# A helical minibinder against a DUF177 domain-containing protein

An arginine set between an aspartate and a cysteine marks one loop of the target, a DUF177 domain-containing protein from a Tissierellia bacterium. A 68-residue minibinder was modelled against this loop and its surroundings. All structures and outcomes described here were computed, and binding was never measured in an experiment.

Target sequence: MKKLISALQFQNSVEFDENYLLDLGGEGEDKAHIWGRLSREGQEYVLDYEGDALLSSTCDRCLEACQCSIHVDYCEQLDEETMEMGLEEIARQEFILQRPLQILCSQDCKGLCIHCGANLNKGACNCEAPVDPRLEKLLTLIKD

Starting binder: QRRLSRRERRRLLRSRQIEERREIIYEIIILYYQWRRAGGRNENIFALIIRNLRRVGIDFEDFLALVQ

Modelled complex:
């Protein structure tokens, strides 16, 4: 961030294109690519960028290893606290914010069989439990 | 371009996260009940329950008190 701000002494905007290894809450550090510009408009700084990251994780329904693609699109007027964080940390927080809460190998992941633990994405099994009607009543009471 | 304002992006994000959290909690409750009916022995199903509770920031003991 400091190098970008220093360049604004001589020009109204500065472009950047950066690659980071970030901890995005997966199984280690993941590659991220950020590109955009920082500009000064009067007394204010505007950060405007896009980015892509590929998070390695374990599927929250079937436990298979998988990857999650995250795209960010960020445009914000910076305050002093945010400028002090720096570009890498700003990007990391934005990727975490855009990440799905549940990481799935596929949107239609069928998960595991309750009885035998078989991965239902790889085939059906004969073990199936019906949904309990009392669960619907309980779910309507859950708020927060 | 960055087609959404910061305010609109944040509003959409909050709405998505609230709905996503509710759907995950619904999934956990179903999974827990089915796991209990099956004997409560499958370690991989238990691991899924714990992983998804962690995703939504719910401690397992608090979850048990809720679903007794």
């Amino acid at each position: 961030m400091k190098k970008l701000i220093s360049a604004l002494q001589f020009q109204n905007s500065v472009e950047f294109d950066e690659n980071y290894l970030l901890d995005l809450g997966g199984e280690g550090e993941d590659k991220a690519h950020i590109w955009g510009r920082l500009s000064r408009e009067g007394q204010e700084y505007v950060l405007d960028y896009e980015g892509d990251a590929l998070l390695s994780s374990t599927c929250d329904r079937c436990l298979e290893a998988c990857q999650c693609s995250i795209h960010v699109d960020y445009c914000e007027q910076l305050d002093e606290e945010t400028m002090e964080m720096g570009l890498e940390e700003i990007a990391r927080q934005e990727f975490i914010l855009q990440r799905p809460l549940q990481i799935l190998c596929s949107q239609d992941c069928k998960g595991l069989c309750i009885h035998c633990g078989a991965n239902l994405n790889k085939g059906a099994c004969n073990c199936e439990a019906p949904v309990d009607p009392r669960l619907e009543k309980l779910l309507t009471l859950i708020k927060d | 371009q960055r087609r959404l304002s910061r305010r609109e992006r944040r509003r959409l994000l909050r709405s998505r996260q609230i709905e996503e959290r509710r759907e995950i909690i619904y999934e956990i409750i179903i999974l827990y009940y089915q796991w209990r009916r099956a004997g409560g022995r499958n370690e991989n199903i238990f691991a899924l329950i714990i992983r998804n509770l962690r995703r939504v920031g719910i401690d397992f003991e608090d979850f048990l008190a809720l679903v007794q």

The binder's first helix ran along target Leu97, Leu101 and Gln102, past the loop arginine, Arg61, and on to Ile114 and His115. Its second helix lay against target Asp60, Leu63 and Leu112. A script made each mutant from the best design so far, the incumbent, and the two were then compared.

## The two helices and the target's loops

The N44K mutant changed a second-helix asparagine that rested on target Leu63. It was superior by the score and became the incumbent. Lys44 kept Leu63, reached Leu112 and hydrogen-bonded to the target backbone at Gly117. Binder Asn42 also gained a bond to the backbone of target His115, while binder Leu48 lost touch with Leu112. Lysine probably suited the site because its long stem could lie along the leucines while its amine reached a backbone oxygen.

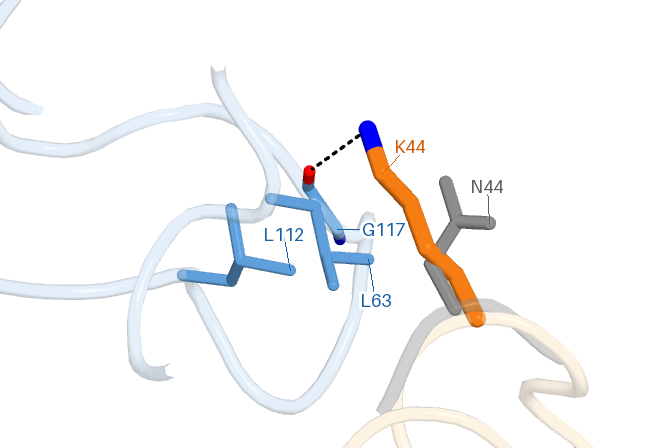
N44K beside target Leu63, Leu112 and Gly117, with the old side chain in gray, the new one in orange and target residues in blue. Dashes in these pictures mark polar contacts in a single prediction; only those that persist from model to model count as bonds in the text.

R37Y replaced a first-helix arginine that leaned on target Asp132 and formed a salt bridge with it. The mutant was level with the incumbent and was not kept. Tyrosine lay along target Pro130, Val131, Asp132 and Pro133, so broader packing may have offset the lost charge pair, or neither mattered much.

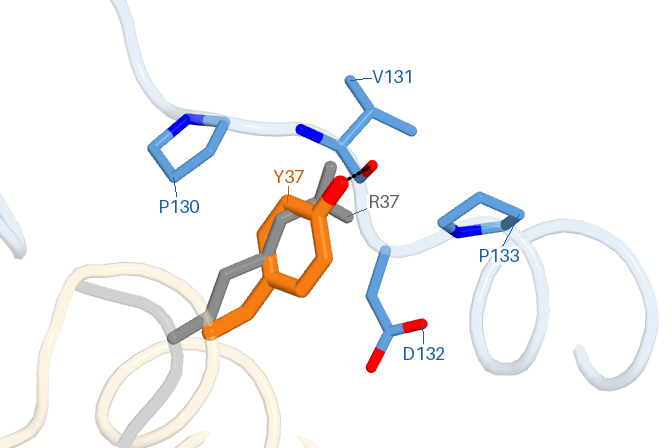
R37Y with target Pro130, Val131, Asp132 and Pro133.

In the second helix, R55M removed an arginine that hydrogen-bonded to target Ser57, paired with Asp60, touched Ile103 and sat near the like charge of Arg99. The score was essentially unchanged. Methionine lay against target Asp60, Leu101 and Gln102, while binder Asn52 lost its bond to Gln102. Relief of repulsion may have balanced the lost polar contacts.

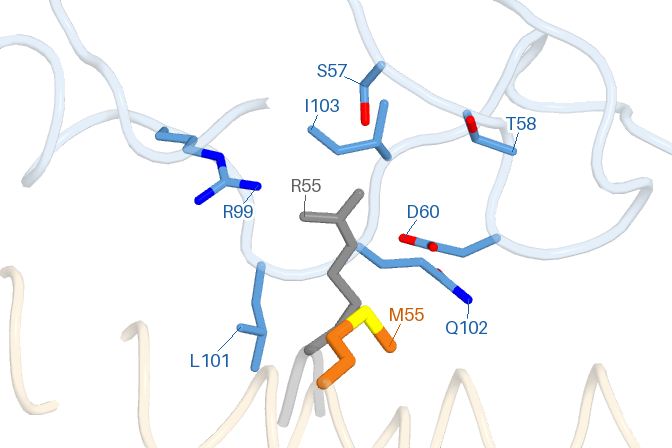
R55M among target Ser57, Thr58, Asp60, Arg99, Leu101, Gln102 and Ile103.

R10W altered an early first-helix arginine that bridged to target Glu94 and rested on Leu97. This mutant also tied. Tryptophan found no stable partner, suggesting that the arginine's contacts were dispensable.

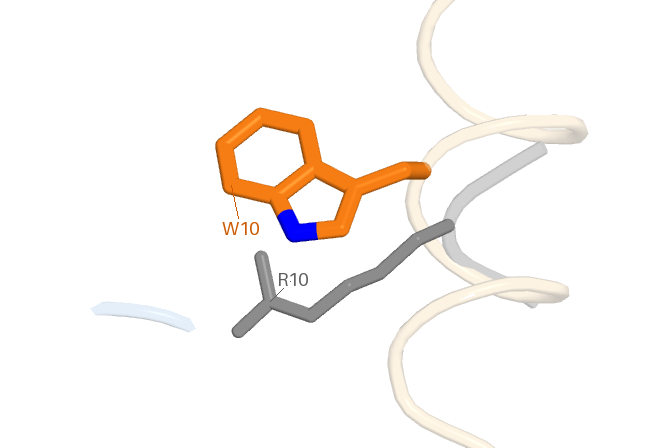
R10W, with the old binder laid onto the new pose and no target residue near enough to draw.

Midway along that helix, E27V changed a glutamate that packed and formed a salt bridge with target Arg61 and hydrogen-bonded to Gln102. The mutant was far inferior by the score and was discarded. Valine made no lasting contact, and the backbone bonds from binder Gln17 to target Leu97 and from binder Asn42 to target His115 also disappeared. The carboxylate had probably anchored the helix by linking two target loops, which a short nonpolar side chain could not do.

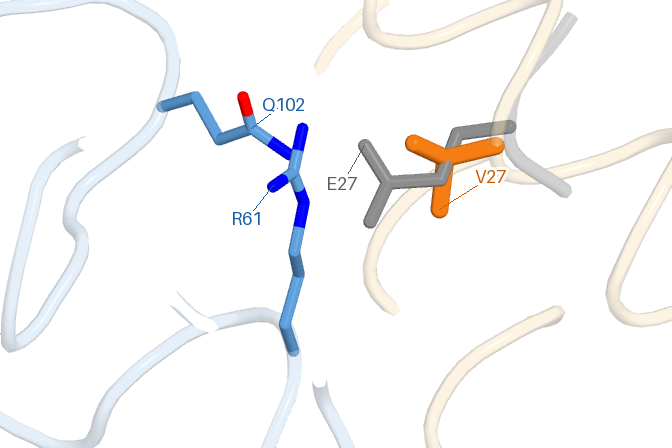
E27V facing target Arg61 and Gln102.

R37A cut back the arginine that paired with target Asp132. The result was comparable to the incumbent. Alanine touched only target Pro130. With arginine, tyrosine and alanine all faring alike, this position seemed to require neither charge nor bulk.

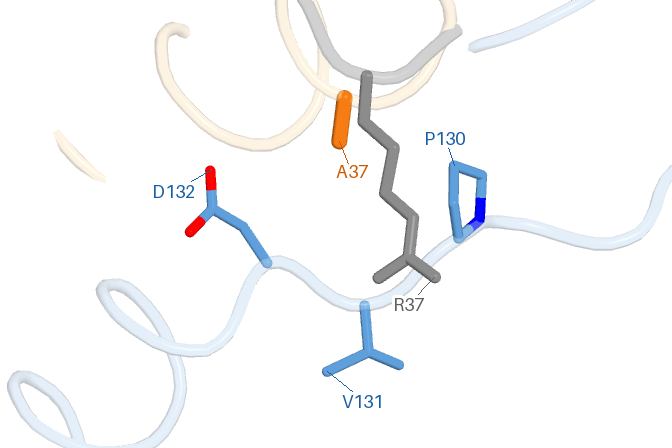
R37A beside target Pro130, Val131 and Asp132.

I45T changed a second-helix isoleucine lying against target Leu112 and Ile114. The score did not separate it from the incumbent. Threonine only grazed target Cys113 and Ile114, but binder Leu48 regained Leu112 and binder Asn42 bonded to the Ile114 backbone, which may have compensated.

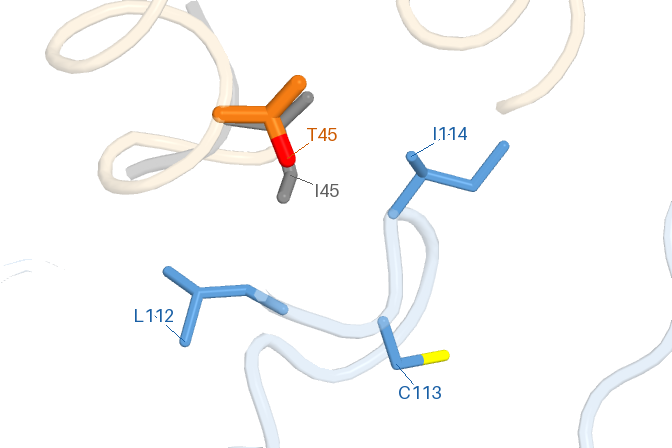
I45T with target Leu112, Cys113 and Ile114.

## The first helix near target Leu97 and Glu76

Q17W replaced the glutamine that hydrogen-bonded to the backbone of target Leu97. It brought no clear gain or loss. Tryptophan settled on target Leu101, apparently an even exchange of a polar contact for a nonpolar one.

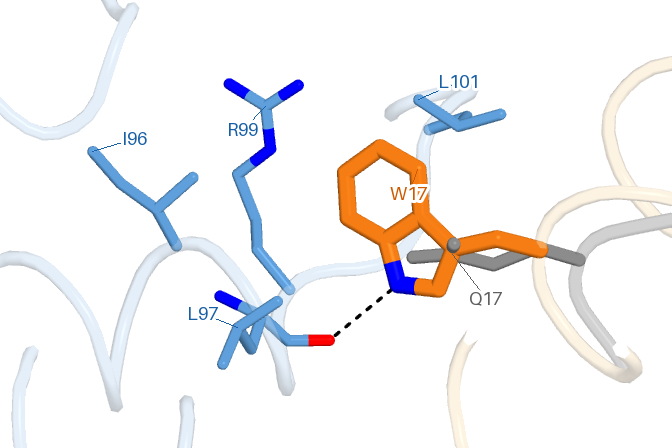
Q17W near target Ile96, Leu97, Arg99 and Leu101.

R6K changed an arginine that lay against target Tyr74 and Glu76, hydrogen-bonding to the former and forming a salt bridge with the latter. The mutant matched the incumbent. Lysine still touched Glu76 but paired with target Asp79, so this acidic patch seemed to accept either basic residue.

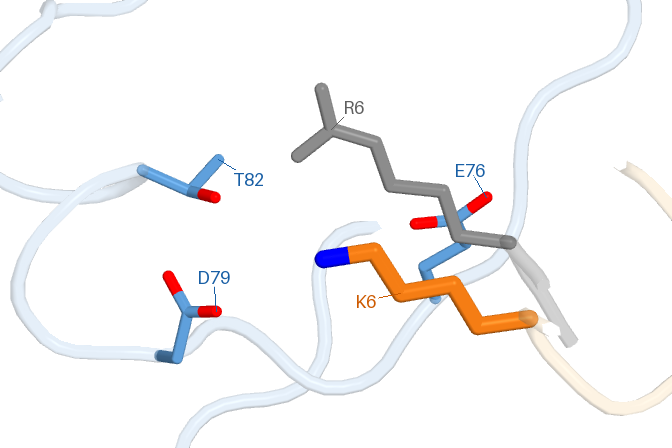
R6K with target Glu76, Asp79 and Thr82, the old binder laid onto the new pose.

## Around target Arg61, Ile114 and Leu101

L48V shortened a second-helix leucine that pressed against target Asp60, Arg61 and Leu63. By the score this mutant was superior, and it became the incumbent, carrying both N44K and L48V. Valine retained Arg61 and Leu63 but no longer touched Asp60. The smaller side chain may have fitted the loop better or freed the aspartate from a nonpolar neighbour, although the contacts alone did not establish why.

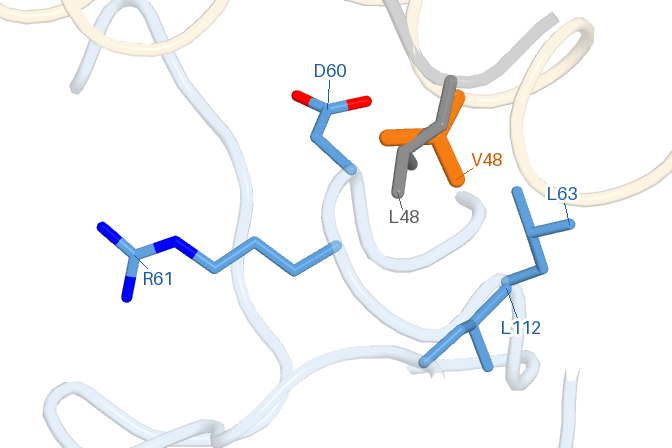
L48V against target Asp60, Arg61, Leu63 and Leu112.

Q34R lengthened a first-helix residue resting on target Ile114. The outcome was a tie. Arginine touched the same isoleucine, as now did binder Ala38, and the added charge found no partner, which may explain its lack of effect.

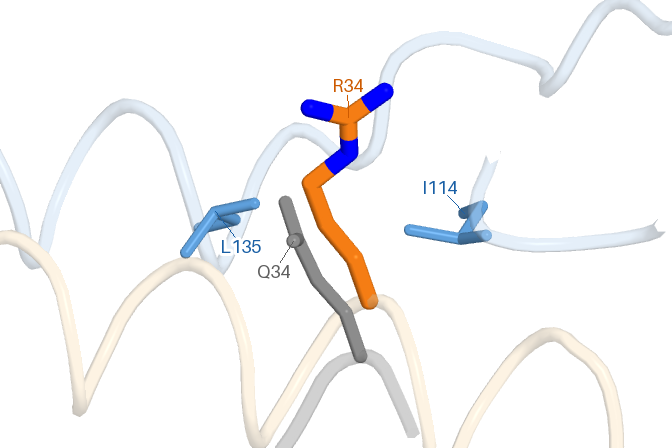
Q34R with target Ile114 and Leu135.

V56I enlarged a second-helix valine that just brushed target Leu101. The score stayed about where it was. Isoleucine held no consistent contact, so the extra carbon evidently added no useful packing.

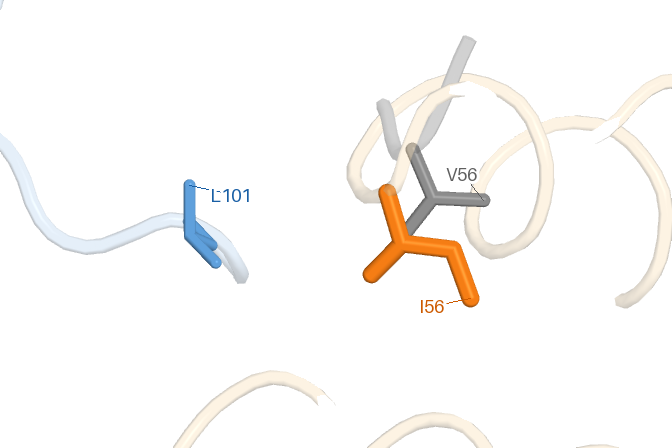
V56I near target Leu101.

## The binder's amino terminus and flanks

In the amino-terminal loop, R3N replaced an arginine in glancing contact with target Glu41, Val46, Cys75 and Gln77. The mutant was on a par with the incumbent. Asparagine engaged nothing reliably, implying that those light contacts contributed little.

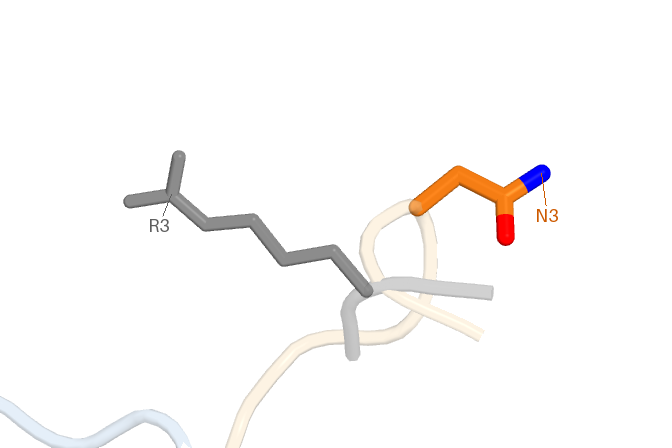
R3N, with the old binder laid onto the new pose and no target residue within drawing range.

Y26A removed a first-helix ring that had touched target Leu139 in the starting design but had no stable partner in the incumbent. The two designs scored alike. Alanine also lacked a partner, so there was probably little to lose.

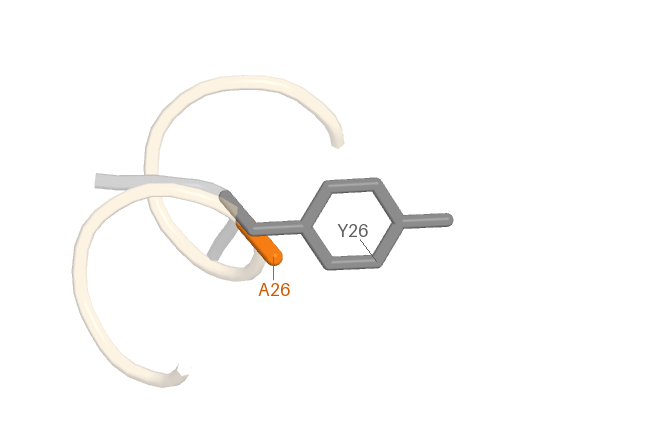
Y26A, with no target residue near enough to draw.

F60Y added a hydroxyl to a third-helix phenylalanine that had no persistent target contact. It made no appreciable difference. Tyrosine likewise stayed out of the interface.

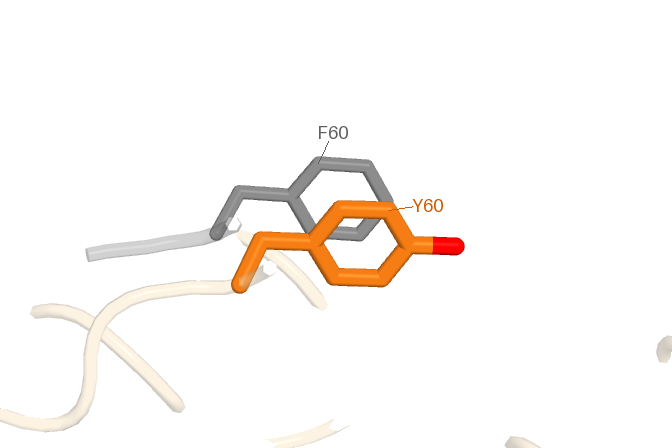
F60Y, with no target residue close enough to show.

A38F put a ring in place of a first-helix alanine that touched target His115. This mutant drew level with the incumbent. Phenylalanine spread over target Ile114, His115 and Pro130, so there was room for bulk, but the contacts did not explain why it went unrewarded.

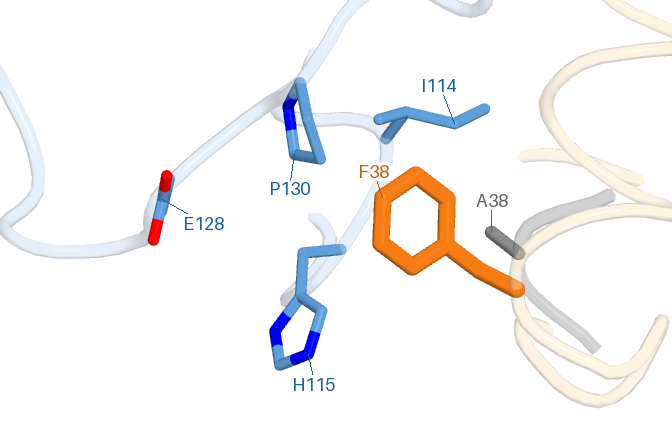
A38F with target Ile114, His115, Glu128 and Pro130.

Q1N shortened the binder's first residue, which had no regular partner. The score hardly moved. Asparagine found none either, as might be expected at a loose chain end.

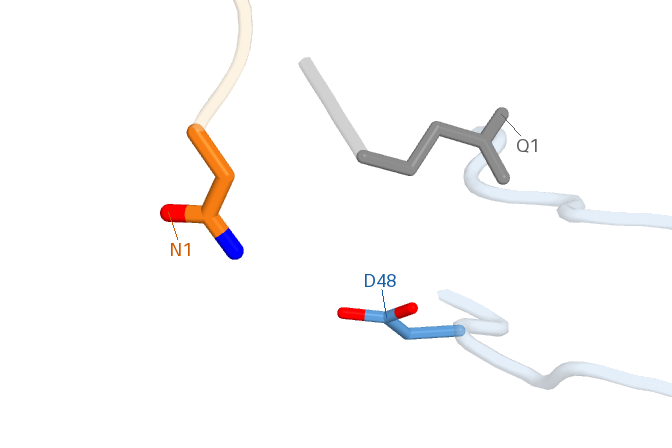
Q1N near target Asp48, the old binder laid onto the new pose.

Q1K gave that same unengaged position a positive charge. It was neither superior nor inferior by the score. Lysine lay against target Asp48 and formed a salt bridge, but such a pair on an exposed, mobile terminus was probably worth little.

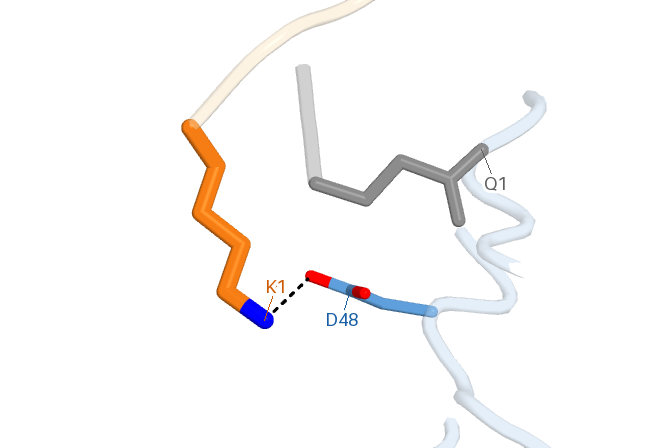
Q1K with target Asp48, the old binder laid onto the new pose.

## What the target asks of a binder

The best design overall carried N44K/L48V. It was superior to the starting binder by the score, and its interface was predicted with confidence.

Final binder: QRRLSRRERRRLLRSRQIEERREIIYEIIILYYQWRRAGGRNEKIFAVIIRNLRRVGIDFEDFLALVQ

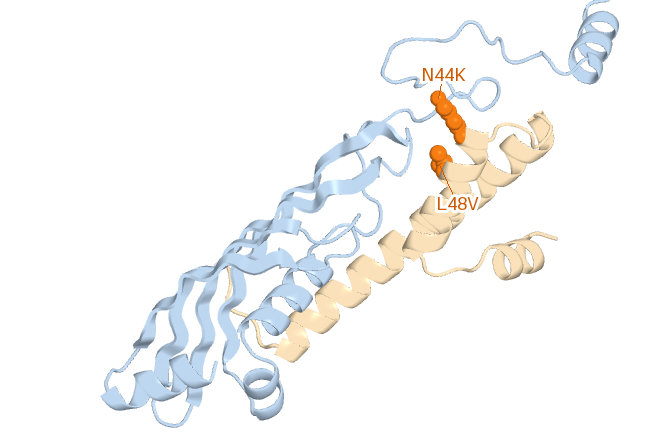
The final complex, with the target in pale blue, the binder in pale orange and the side chains that differ from the start as orange spheres.

The predictions favored a binder organized around the target's Arg61 loop. They called for glutamate at binder position 27 to join target Arg61 and Gln102, although valine was the only alternative tried. At position 48 they preferred compact valine to leucine against target Arg61 and Leu63. At position 44 they preferred lysine to asparagine, its long side chain crossing target Leu63 and Leu112 to reach Gly117.

Other modelled contacts were never varied, so their importance remained untested. Binder Glu20 bonded to the target backbone at Leu101 and Gln102, and binder Ile24 packed against both. Binder Arg51 paired with target Asp60, while binder Asn52 linked the Asp60 backbone to Gln102.

The change the predictions most clearly disfavored was replacing Glu27 with a short nonpolar residue. They also gave no reward for aromatic bulk at binder positions 10, 17, 37 and 38, or for a new salt bridge at the amino terminus. What they favored was a retained charge pair with target Arg61 and side chains sized to fit the neighbouring leucines.